A tyrosine on a loop beside a set of beta strands is the landmark of this site on dihydrodipicolinate reductase from Pseudomonadota. The target sequence, which may cover just one domain of the protein, is: MKLKLGNTGRALAAALALSAAAGGALAQNFITSKAEVEQLLSGATFIGVYLRTESAYTLKFGSDGMLTDTTGAKARWWVDEQARYCREWLDGKLKGNTACMNVEFEDGQVALYSEGKKVVEGIVTGN

The binder is a 63-residue helical minibinder, and its starting sequence is: QNFIEKYEEQLPHMTRRQRRLVERLFQRFLRRIRVEMRAAGYDLTEEELIQVSAEEVVEDAPA

A model of the two together, with the target as the first chain:
Amino acid sequence: MKLKLGNTGRALAAALALSAAAGGALAQNFITSKAEVEQLLSGATFIGVYLRTESAYTLKFGSDGMLTDTTGAKARWWVDEQARYCREWLDGKLKGNTACMNVEFEDGQVALYSEGKKVVEGIVTGN
Amino acid sequence: QNFIEKYEEQLPHMTRRQRRLVERLFQRFLRRIRVEMRAAGYDLTEEELIQVSAEEVVEDAPA
């Protein structure tokens, strides 16, 4: 799928992506066990969509507690006592930023929720 | 490394069900881009949409 579209394709990629991201913040089926979240994520790669912009998104969850995102930015990651996936960015624009997200797993699909709002959905593989 | 390249790297590790799920998400992504390009006056082919989508980057990766 690596076809090049002259300068026209590049110019179009700069178009603004407007997202009417009305979050579906109701009913959640969060994993409540810390160990279950650790088993789901550790060593896995998340492949999916960042919902606000409807853009392709990946996270690689190193079993050593290191994480890389779509852009190659690196973070520390862990699971807290509320069974939330947490990460602290180590580089990039958000260096030092720490956030924790609830993890939903249903029918083979993973979603992450920040403050009750679904932010990504996709699959995990490689675990 | 763009999303398409990362997706292709993981293909050997996906089940058939996982491939179908990701493909459905990806097609929704392409449809969004097609709508945006048509609103800007461009009617792209699927191959052109795939190329444009592969160059799109999530700026702040907050997840």

Structures and outcomes alike are computed predictions, and none is confirmed by experiment. Each trial edits the template, meaning the best design so far, and is compared with it. Edits always refer to binder residues.

## Trial 1: F3V

Modelling F3V against the target places it above the starting design. V3, in the binder's first helix, rests against target T70. The starting design has no reliable pose, so there are no earlier contacts to compare, but a compact valine may fit beside the threonine more easily than a ring does. F3V is carried forward.

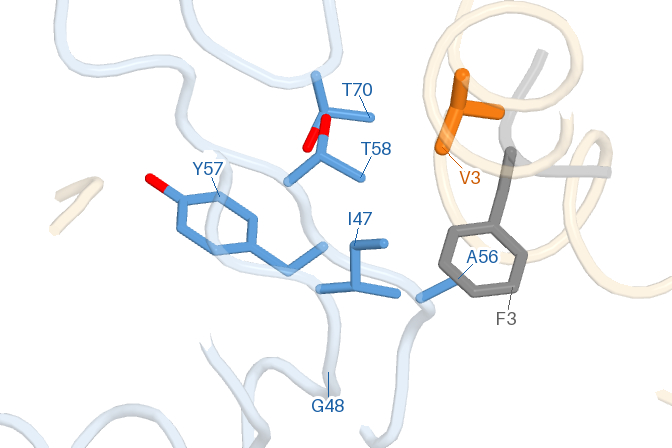
F3V is shown with the old side chain in gray, the new one in orange and target residues, including I47, T58 and T70, in blue. Only one of the repeated predictions is pictured each time, with dashes for its possible hydrogen bonds; the description keeps to bonds found in a majority of the models.

## Trial 2: R28E

Relative to the template, R28E is predicted to make a far poorer binder. R28, in the second helix, only grazes target E121, and with glutamate there the binder has no dependable placement. Reversing the charge probably sets two carboxylates against each other, which could make even a light contact costly. R28 stays.

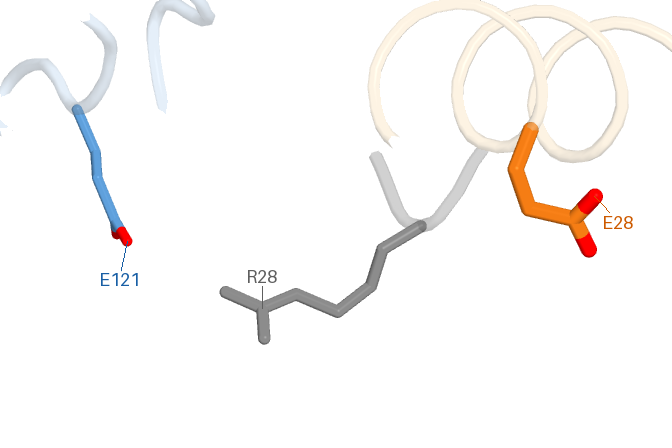
R28E is laid onto the template's pose beside target E121.

## Trial 3: D60M

The binder bearing D60M underperforms the template by a wide margin in the prediction. D60, in the binder's C-terminal tail, lies against the landmark tyrosine, target Y50, and forms a salt bridge with target R52. The variant cannot be placed with confidence. Methionine could cover a ring but cannot pair with arginine, so the missing charge is a likely cause. The edit is dropped.

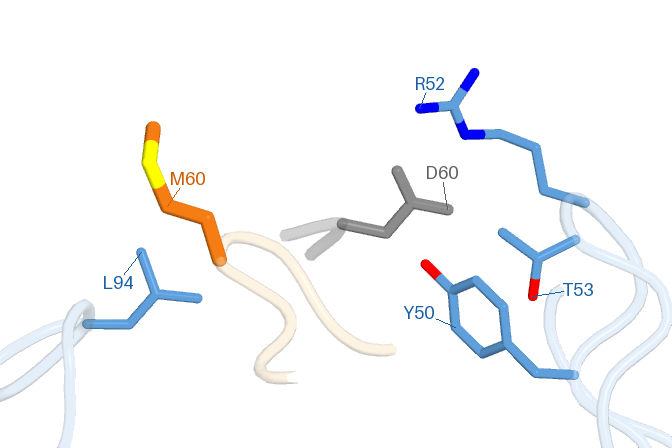
D60M is overlaid on the template's pose near target Y50 and R52.

## Trial 4: L21P

With L21P, recognition of the target is expected to deteriorate sharply. L21 extends from the second helix onto target Q109 and I123, whereas the variant finds no settled pose. Proline removes much of that nonpolar surface and lacks the amide hydrogen a helix needs, so both packing and fold may suffer. The template keeps L21.

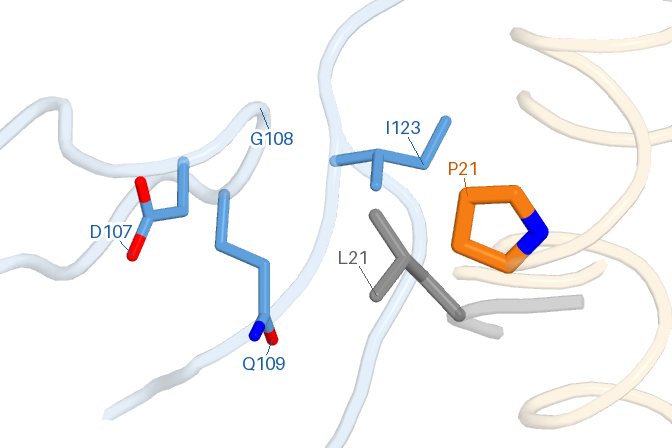
L21P is laid onto the template's pose beside target Q109 and I123.

## Trial 5: P62M

Between P62M and the template, the advantage in predicted binding goes to the template. In the tail, P62 nestles against target W89 and L94 while its backbone hydrogen bonds to target R87. The methionine variant has no reliable pose. Proline's ring may hold the tail in a useful shape that a flexible residue does not, and it is retained.

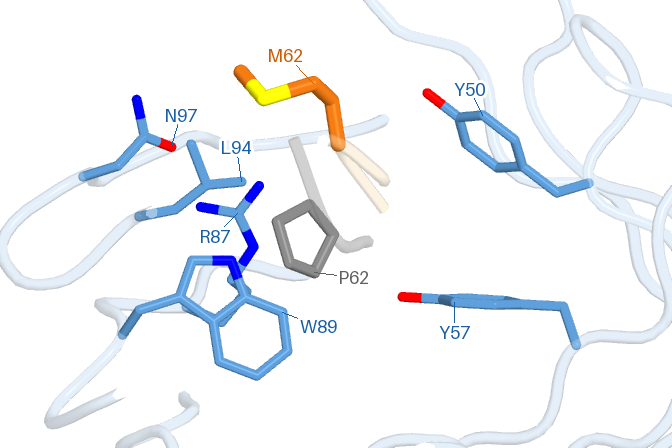
P62M is shown with target R87, W89 and L94.

## Trial 6: L21A and E59W

As a variant of the template, the design with L21A and E59W is a far weaker binder in the model. Beforehand, binder L21 sits on target Q109 and I123, and E59 in the tail just brushes target K93. Afterwards the placement is uncertain. Alanine may leave a gap and tryptophan may crowd the tail, but their effects cannot be separated. Neither is kept.

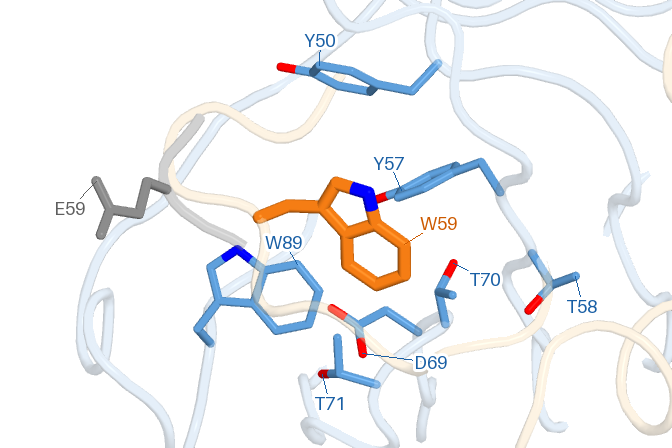
E59W is overlaid on the template's pose among target Y50, Y57, T70 and W89.

## Trial 7: M14G and D60R

The prediction places M14G with D60R far below the template, without a trustworthy pose. In the template, M14 reaches from the loop before the second helix to target I123 and T125, while D60 meets target Y50 and R52. Glycine removes a packing side chain, and arginine brings a like charge toward target R52. Either could account for the loss, and both are discarded.

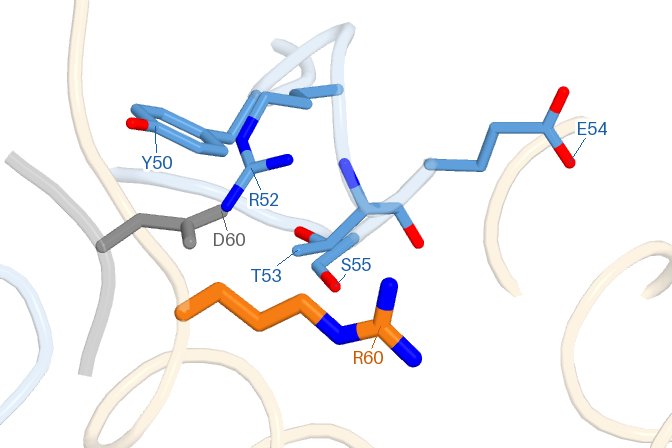
D60R is laid onto the template's pose near target Y50, R52 and E54.

## Trial 8: D60F

Compared with the template, D60F makes a much poorer predicted binder. The aspartate's contacts with target Y50 and R52 give way to an unresolved pose. Phenylalanine could in principle stack on tyrosine, but like methionine and arginine it lacks a negative charge, which again suggests that the salt bridge matters in this template. D60 stays.

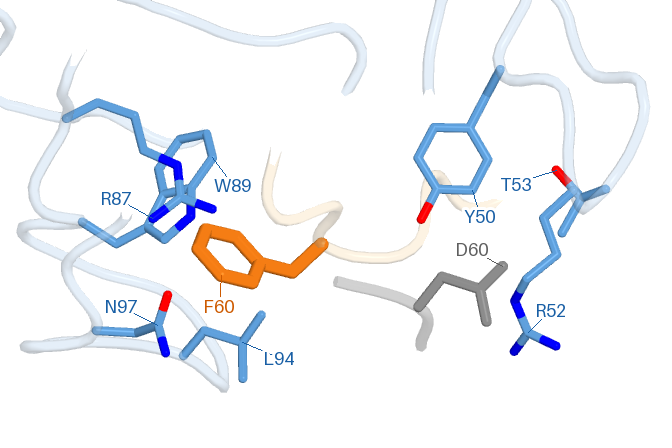
D60F is overlaid on the template's pose with target Y50, R52 and W89.

## Trial 9: R17H and A63W

The binder bearing R17H and A63W is computed to underperform the template. In the second helix, H17 preserves the arginine's packing on target D107 and its hydrogen bond to that residue's backbone. At the tail's tip, A63 makes backbone hydrogen bonds to target Y57, Y85 and R87 and touches Y57 and V120. W63 keeps only the bond to Y85, and lies against target Y50, M101, S114 and V119.

The pose shifts, bringing binder F26 onto target I47 and taking binder Y7 off it, among other exchanges. The bulky indole may cost the tail its backbone pairing, though R17H could also contribute. Both edits are dropped.

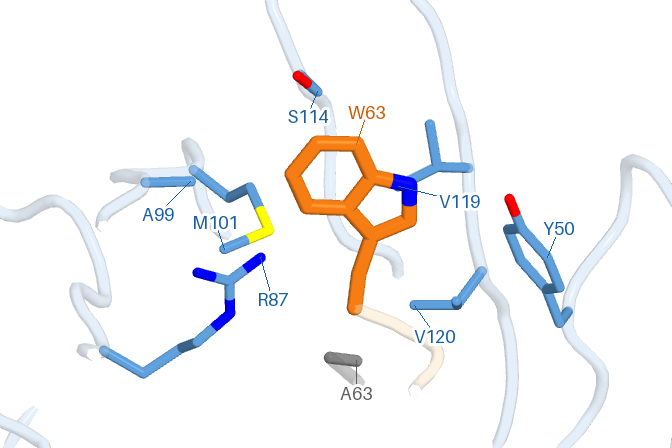
A63W is shown with target Y50, M101, S114 and V119.

## Trial 10: L21F and Y42F

Should L21F and Y42F be made together, recognition of the target is predicted to deteriorate. F21 keeps the leucine's contacts with target Q109 and I123 and adds E121 and G122. Binder position 42, in a loop, has no lasting target contact with either side chain. Among other changes, binder R17 trades its hydrogen bond to the backbone of target D107 for a salt bridge, and binder Q10 and M14 let go of target T45 and T125. These mixed changes do not clearly explain the decline, and the template stands.

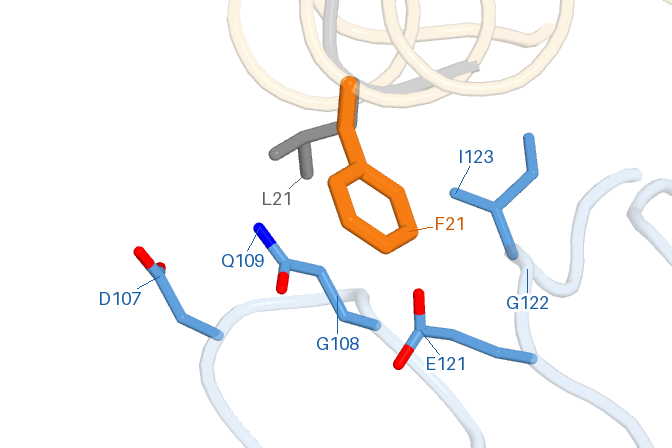
L21F is shown with target Q109, E121, G122 and I123.

## Trial 11: V57Y

Set against V57Y, the template has a large advantage in modelled binding. V57, in the tail, tucks against target Y50 and Y57, and the variant has no convincing pose. The space beside those two rings probably accommodates a small branched side chain but not another tyrosine. V57 is retained.

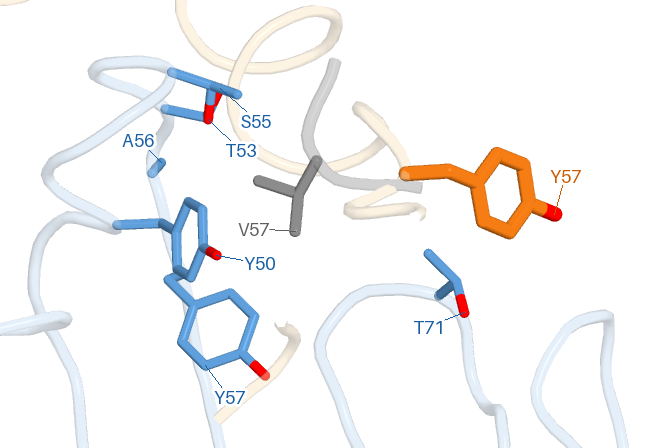
V57Y is shown with target Y50, A56 and Y57.

## Trial 12: F29V

As a variant of the template, F29V is predicted to be a far stronger binder. F29, in the second helix, contacts target V49, L51 and E54. Valine keeps V49 and E54 and exchanges L51 for S55 in the same target loop.

The pose shifts: binder V3 reaches target T58, binder F26 meets target I47, and binder R28 forms a salt bridge with target E54. Binder Y7, Q10 and M14 lose their respective contacts with target I47, T45 and T125. The smaller side chain plausibly lets the helix settle more favorably against the loop. F29V is carried forward.

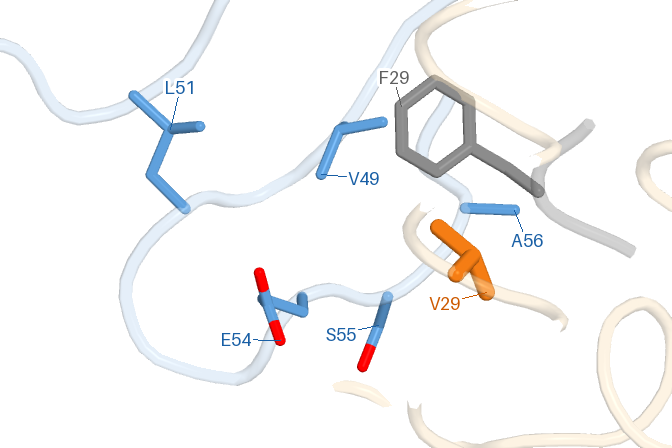
F29V is shown with target V49, L51, E54 and S55.

## Trial 13: K6V and L25F

Modelling places K6V with L25F above the template. In the first helix, K6 touches only target T58, while V6 also reaches I47 and K60. In the second helix, F25 keeps the leucine's contacts with target V49 and E121 and adds Q109 and G122. Binder Q1 and E9 gain a hydrogen bond and a salt bridge, respectively, to target K60, and binder Q10 bonds to target T45 again.

Removing a positive charge near target K60 may help, as may the broader ring, but this trial cannot apportion the gain. Both edits enter the template.

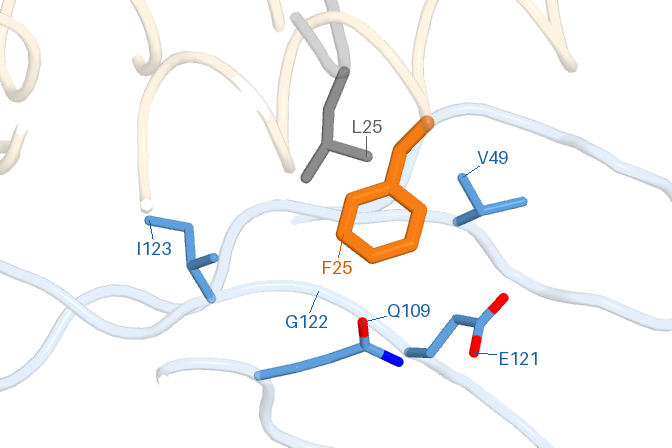
L25F is shown with target V49, Q109, E121 and G122.

## Trial 14: F25L and Q51E

Relative to the template, F25L with Q51E makes a roughly equivalent predicted binder. Leucine gives up target Q109 and G122 while retaining V49 and E121. Binder position 51, in the third helix, makes no consistent target contact before or after. The tie hints that K6V supplies much of the previous gain, unless Q51E offsets a loss here. The template is unchanged.

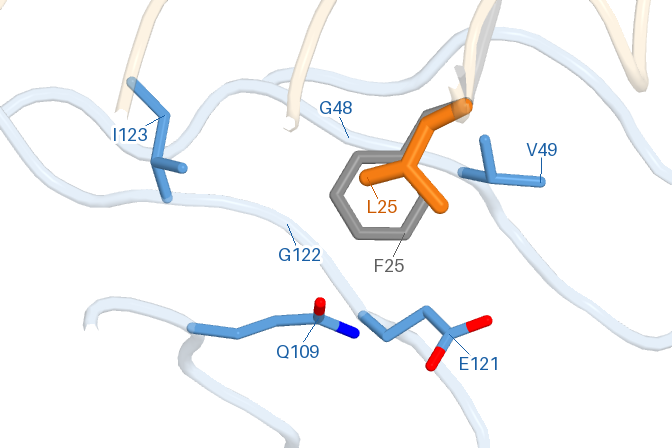
F25L is shown with target V49, Q109, E121 and G122.

## Trial 15: S53M

The binder bearing S53M outperforms the template in the prediction. S53, in the third helix, scarcely reaches target A56, whereas methionine packs against it. A longer nonpolar side chain seems to suit that alanine's methyl group. Binder V29 also renews its contact with target E54. The gain comes despite losses in the tail, where A61 and A63 give up backbone hydrogen bonds to target Y50 and Y57, and P62 leaves target L94. S53M is carried forward.

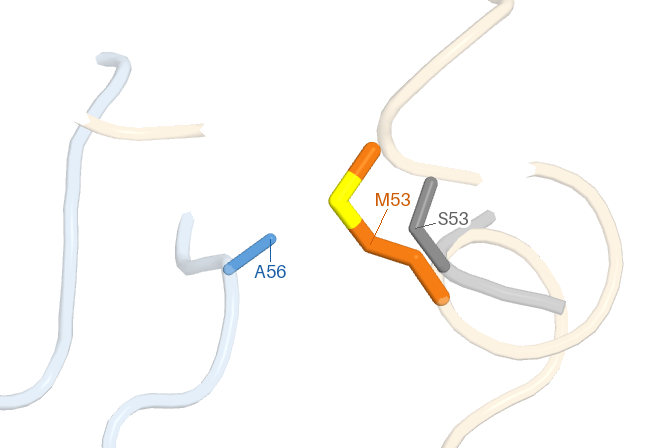
S53M is shown with target A56.

## Trial 16: F25K

With F25K, recognition of the target is expected to continue about unaltered. Like the ring, lysine lies along target V49, E121 and G122. It replaces packing on target Q109 with a hydrogen bond and adds a salt bridge to E121, while binder F26 picks up target A56. The cost of stripping water from the charged groups may cancel the benefit of the new bonds. F25 stays.

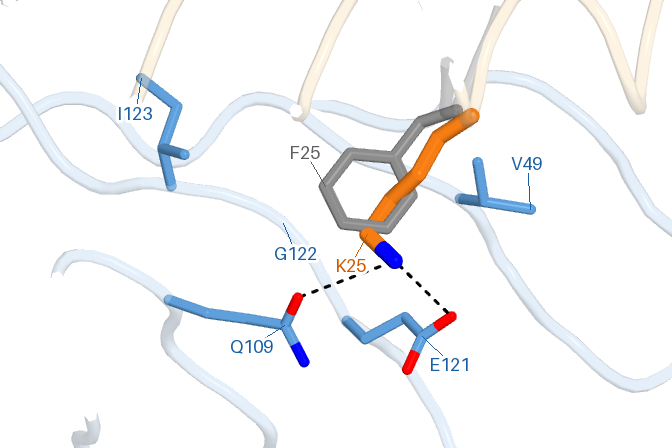
F25K is shown with target V49, Q109 and E121.

## Trial 17: E47W

Between E47W and the template, computed binding is roughly a tie. Binder position 47, in the third helix, holds no stable contact with the target as glutamate or as tryptophan, which probably explains why so large a chemical change matters so little. The edit is not adopted.

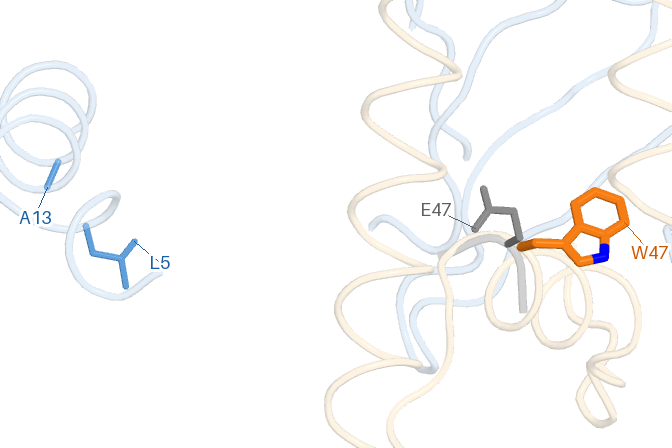
E47W is shown with target L5 and A13.

## What the target wants

The best design comes from trial 15, carries F3V, K6V, L25F, F29V and S53M, and is predicted to bind far better than the start, with a confidently modelled interface. Its sequence is: QNVIEVYEEQLPHMTRRQRRLVERFFQRVLRRIRVEMRAAGYDLTEEELIQVMAEEVVEDAPA

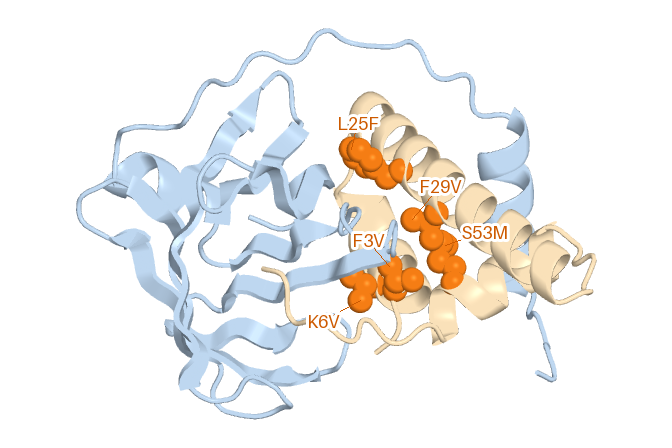
The final complex has the target in pale blue, the binder in pale orange and the side chains that differ from the start as orange spheres.

The predictions favor nonpolar side chains sized to each patch. Compact valines suit binder positions 3 and 6, over target I47, A56 and T58, and especially position 29, against the target loop around V49 and E54. A longer methionine suits binder position 53, which must reach target A56. Leucine remains the choice at binder position 21, on target I123, although only proline is tested there alone. Binder position 25 appears to accept leucine, phenylalanine or lysine, so added contacts need not mean stronger predicted binding.

The predictions also favor complementary charges, with binder R28 facing target E121. In the best design, binder E9 and R17 likewise pair with target K60 and D107.

The tail covers target Y50, Y57 and W89 and hydrogen bonds through its backbone to target Y85 and R87. Its preferences for V57, D60 and P62 come from an earlier template. In the best design, binder V58, A61, P62 and A63 make the contacts, so those preferences may depend on the pose. The predictions nonetheless favor keeping the tail's small side chains, its proline and its aspartate, and avoiding added bulk in the tail, a phenyl ring at binder positions 3 and 29, proline at 21 and a negative charge at 28.